# Designing a minibinder for RNA polymerase factor sigma C

The target is RNA polymerase factor sigma C from Lottiidibacillus patelloidae.

Target sequence: MVKNRDSLYLERAYEEQRFTVLLDEYGEKLTRLAYTYVKDWGKAEDIVQDTFISFYEKQHQFRGECSLKNWLFKLTINRCKDYLKSSAYKRLIFGTILEKWIPTTNTSPELKLITKNEYEQLATHIMNLPIKYRECIIFYYQEELSIAEMSQMLQEKESTIKTRLHRAREMLKKEMVAEERDSNG

Starting binder: MSIRERIRRLYRASKPGPTPESDAAGELAPAALFDYLERELKEEFPLTFRDRVANRLARLRGEPPPAR

Every structure and binding effect here is a model's prediction, untested by experiment.

## Design 1

Four binder substitutions, G to D at position 26, L to K at 33, R to V at 39 and R to A at 50, are predicted to destabilize the complex greatly. No reliable pose emerges, so explanations are tentative. K33 puts charge where helix 2 meets nonpolar target A123 and M127, and A50 cannot keep helix 3's salt bridge to target D24. The starting design stays.

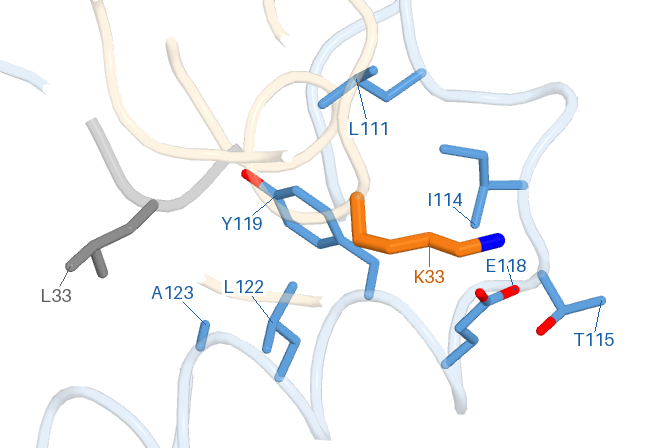
L to K at position 33, overlaid on the earlier pose near target Y119, L122 and A123, with the old side chain gray, the new orange and target residues blue. Only one of the repeated predictions is pictured each time, with dashes for its possible hydrogen bonds; the text counts only contacts that most of the models share.

## Design 2

F to Q at position 34, in helix 2, is predicted to stabilize the complex. The ring touches target R32, T36, I138 and Q142, whereas the amide keeps only Q142. The pose shifts, bringing binder A29 against target I126, so a smaller, polar residue may let the helix seat better. This becomes the best design so far.

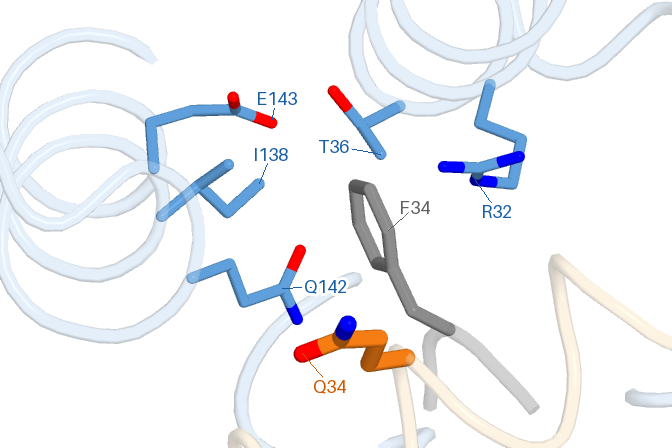
F to Q at position 34, with target R32, T36, I138 and Q142.

## Design 3

A large destabilization is predicted for I to N at position 3, T to V at 19, K to L at 42 and E to Q at 44. The binder can no longer be placed confidently. Of the original residues, only E44 in helix 2 rests firmly on the target, at W41, so the contacts explain little. Design 2 stands.

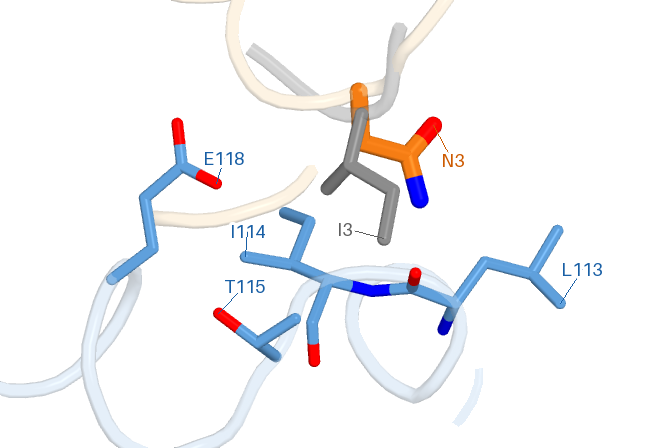
I to N at position 3, overlaid on the earlier pose near target I114, T115 and E118.

## Design 4

Together, E to K at position 27 and P to A at 30 are predicted to stabilize the complex. Both lie in helix 2. Unlike the glutamate, K27 forms a salt bridge with target E144. A30 keeps target Y141 but loses the proline's contacts with I126 and I137, and the pose shifts again. Charge pairing or alanine's preference for helices could be responsible. Both substitutions carry forward.

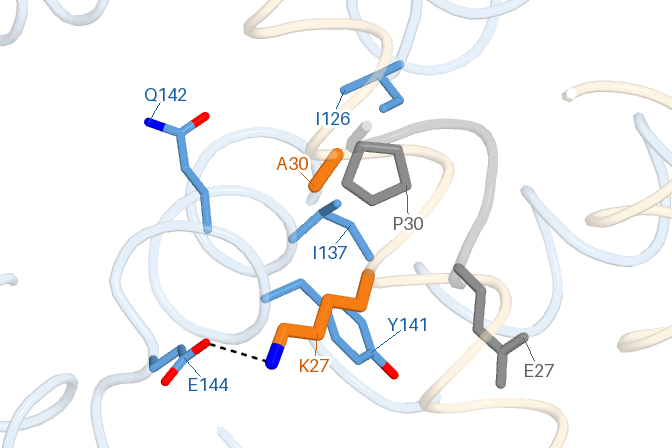
P to A at position 30 and E to K at 27, with target I126, Y141 and E144.

## Design 5

K to R at position 27, D to E at 35, E to K at 40 and R to T at 52 are predicted to destabilize the complex. Binder positions 27, 40 and 52 lose salt bridges to target E144, K116 and E45, respectively, while E35 stays against target Y119. The combined loss of charge pairing may be the cost. Design 4 remains the best design so far.

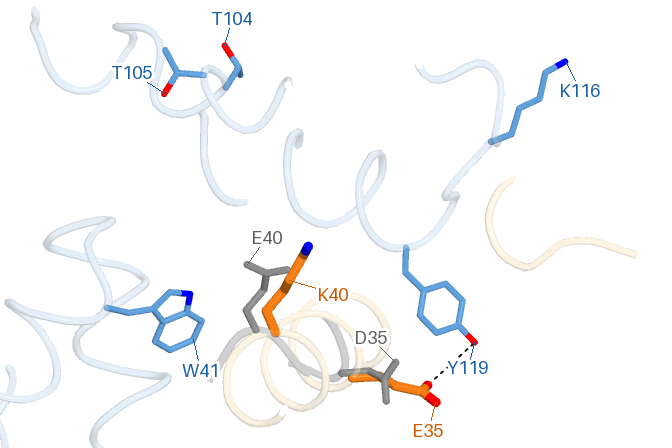
E to K at position 40 and D to E at 35, with target W41, K116 and Y119.

## Design 6

G to A at position 26 leaves predicted stability essentially unchanged. Glycine in helix 2 only grazes target Y141, while the added methyl group reaches both Y141 and R169. Extra contact alone evidently need not help, and glycine is retained.

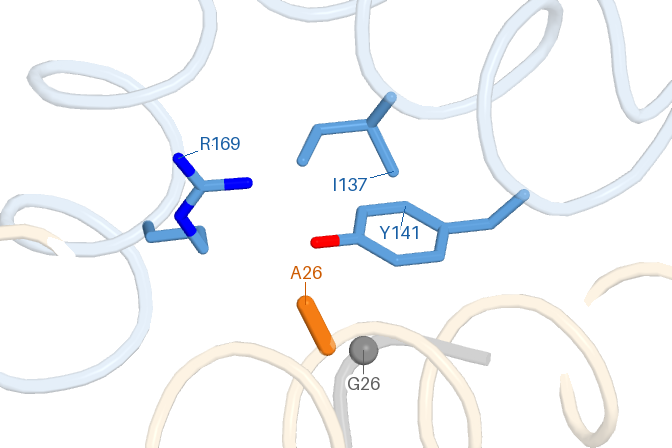
G to A at position 26, with target I137, Y141 and R169.

## Design 7

The prediction is similarly neutral for K to A at position 15, G to L at 26, Q to N at 34 and E to K at 40. Loop position 15 stays off the target. L26 reaches target Y141, R169 and L172, and N34 moves its hydrogen bond from target Q142 to R32. K40 again loses the bridge to target K116, which therefore seems dispensable. Design 4 stands.

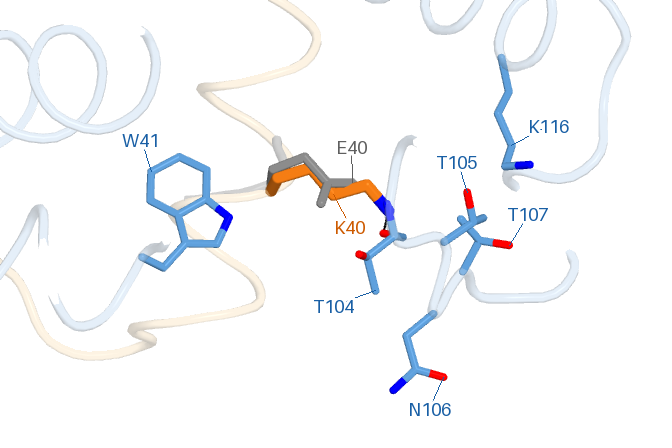
E to K at position 40, with target W41, T104 and K116.

## Design 8

R to N at position 4, K to E at 15, L to M at 33 and L to Y at 57 have little net predicted effect. Flexible, nonpolar M33 keeps leucine's contacts with target A123, I126, M127 and I138, and adds T36. In helix 1, N4 gives up arginine's contacts, including a bridge to target E179. Positions 15 and 57 make no lasting contact. None is kept.

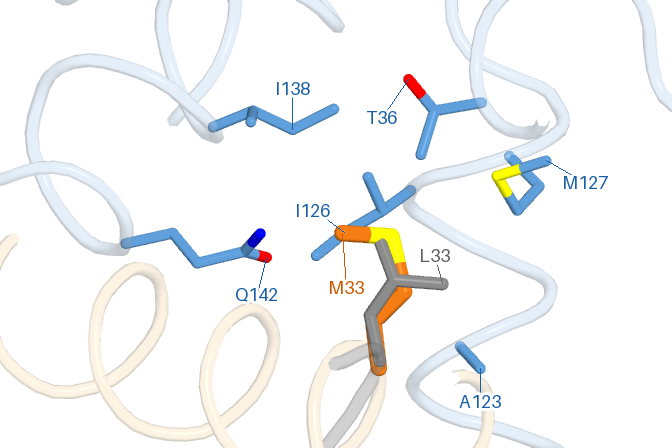
L to M at position 33, with target A123, I126, M127 and I138.

## Design 9

The complex is predicted to be greatly destabilized by R to Y at position 4, Y to F at 11, G to E at 26 and R to E at 56. No dependable pose is found. In helix 3, E56 would put an acid where arginine pairs with target D50, plausibly causing repulsion. Position 26 is also acidic, as in design 1, though neither design isolates that effect. Design 4 stays.

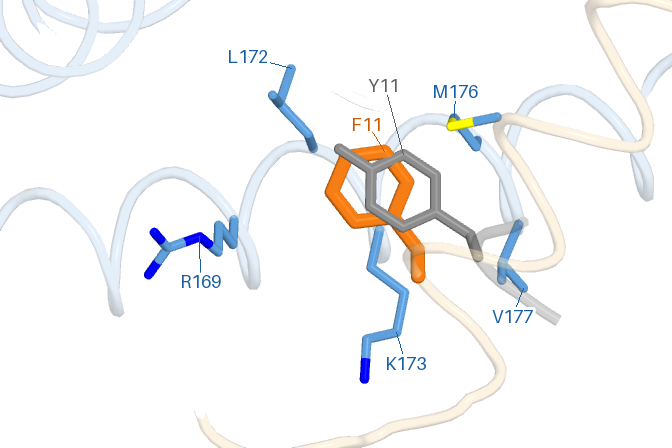
Y to F at position 11, with target L172, K173 and M176.

## Design 10

With I to F at position 3, R to K at 4, E to Q at 40 and R to V at 61, predicted stability holds about level. F3 and K4 release target L122, but binder L28 picks it up, perhaps compensating. Q40 remains on target W41 and exchanges the K116 bridge for a hydrogen bond to T104. Position 61 stays clear of the target. These substitutions are dropped.

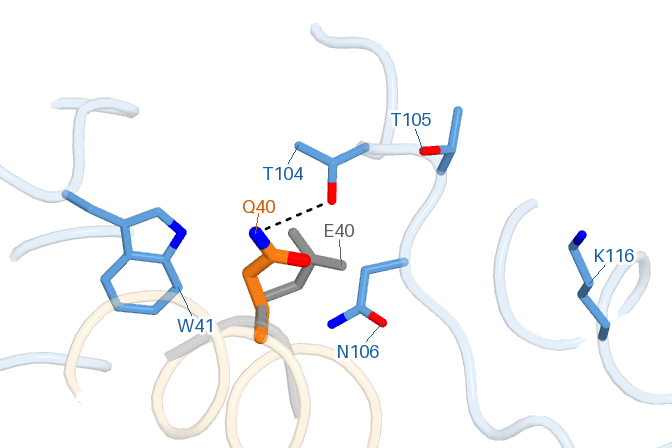
E to Q at position 40, with target W41, T104 and K116.

## Design 11

R to K at position 12 and E to T at 38 are predicted to neither stabilize nor destabilize the complex appreciably. K12 loses helix 1's bridge to target E180, and T38 in helix 2 replaces a bridge to target R32 with a hydrogen bond. Neither charge pair appears essential. Design 4 remains the best design so far.

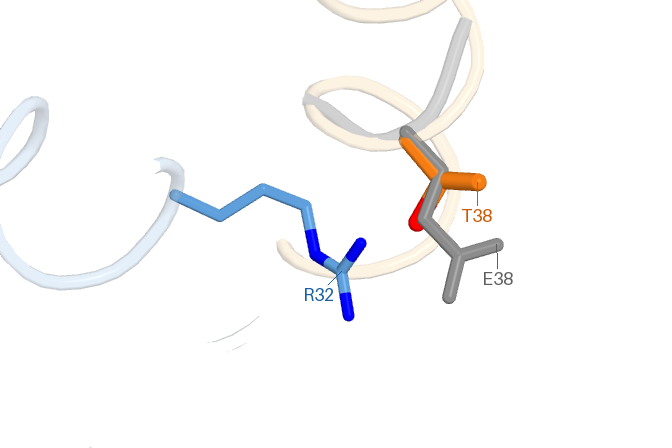
E to T at position 38, with target R32.

## Design 12

A to L at position 29, E to D at 38, E to Q at 40 and F to Y at 45 are predicted to stabilize the complex. Where alanine in helix 2 only brushes the target, L29 packs against its L122, I126 and L172. D38 keeps the bridge to target R32, while Q40 and loop residue Y45 stay on target W41. Better hydrophobic filling at position 29 is a plausible cause, though untested alone. All four carry forward.

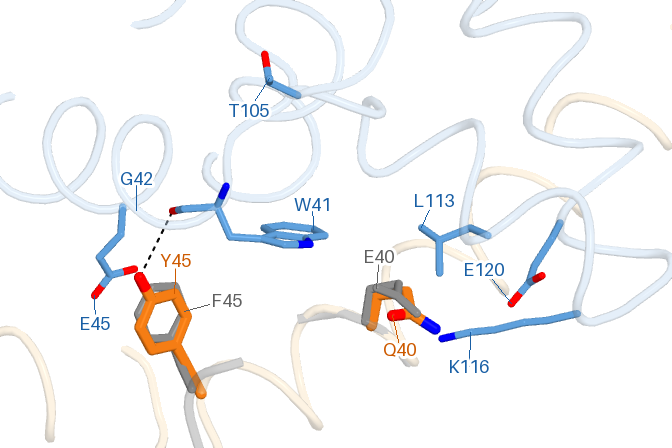
E to Q at position 40 and F to Y at 45, with target W41, E45 and K116.

## Design 13

S to H at position 2, L to W at 37, L to A at 41 and Y to N at 45 are predicted to destabilize the complex severely. Bulky W37 leaves target Y35 and W41 for T36, I138 and Q142. Binder A41 and N45 largely abandon target W41 too, and H2 loses a hydrogen bond to target E118. Stripping the cover from that tryptophan probably contributes. Design 12 stands.

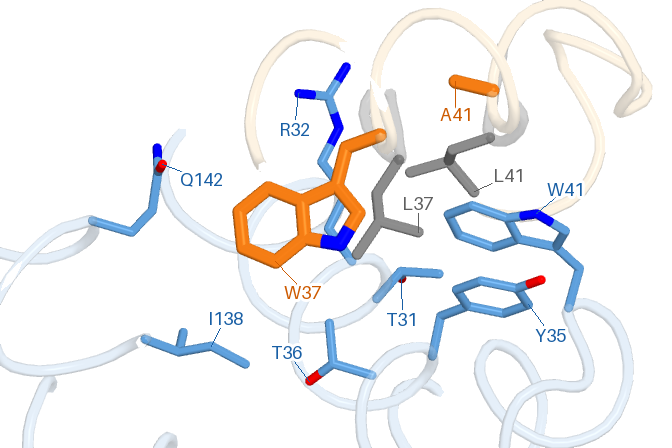
L to W at position 37 and L to A at 41, with target R32, Y35 and W41.

## Design 14

Destabilization is predicted for L to F at position 29, D to N at 35, L to I at 37 and F to L at 49. N35 and I37 keep their predecessors' partners. F29 additionally reaches target H125 and M176, possibly crowding the site, while the smaller L49 in helix 3 loses target F52. Design 12 is retained.

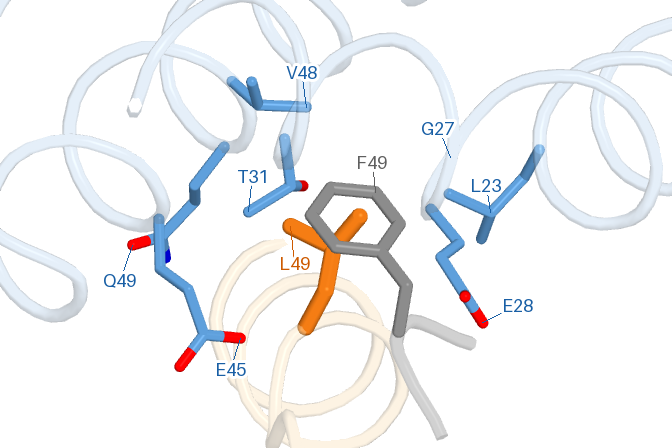
F to L at position 49, with target L23, G27, V48 and Q49.

## Design 15

R to I at position 4, S to V at 14, L to F at 29 and T to K at 48 are predicted to destabilize the complex. I4 loses polar bonds to target Q121 and E179, although design 8 tolerates that loss. In the loops, V14 loses a backbone hydrogen bond to target K173, and K48 makes no stable contact. F29 again accompanies a setback, suggesting excess bulk without proving it. None is kept.

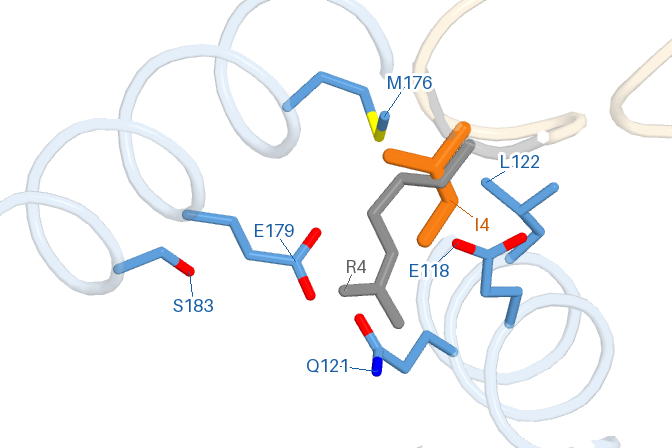
R to I at position 4, with target E118, Q121 and E179.

## What the predictions favor

Design 12 is the best overall, with a confidently modelled interface and a predicted complex far more stable than the starting one.

Final binder: MSIRERIRRLYRASKPGPTPESDAAGKLLAAALQDYLDRQLKEEYPLTFRDRVANRLARLRGEPPPAR

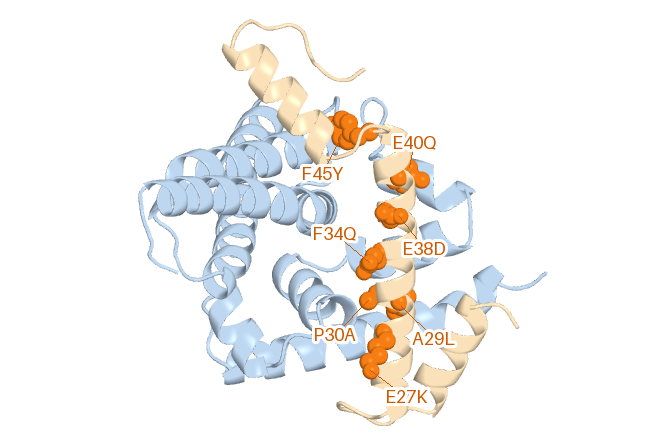
The final complex, with the target pale blue, the binder pale orange and side chains that differ from the start as orange spheres.

The predictions favor a nonpolar face on binder helix 2: leucine at 29 against target L122, I126 and L172, and leucine or methionine at 33 against target A123, M127 and I138. Binder L37, L41 and an aromatic residue at 45 cover target W41. Glutamine is preferred to phenylalanine at 34, the only gain traced to a single substitution, and K27 with A30 is favored as a pair.

In helix 3, the favored design sets F49 against target L23, V48 and F52, with arginines at 50, 52 and 56 facing target D24, E45 and D50. Helix 1 rests I7 and Y11 on target M176, while charge pairs at binder positions 4, 12, 38 and 40 appear more negotiable.

On evidence from combined substitutions, the predictions discourage acids at 26 and 56, lysine at 33, aromatic bulk at 29 and 37, and small side chains at 41 and 45.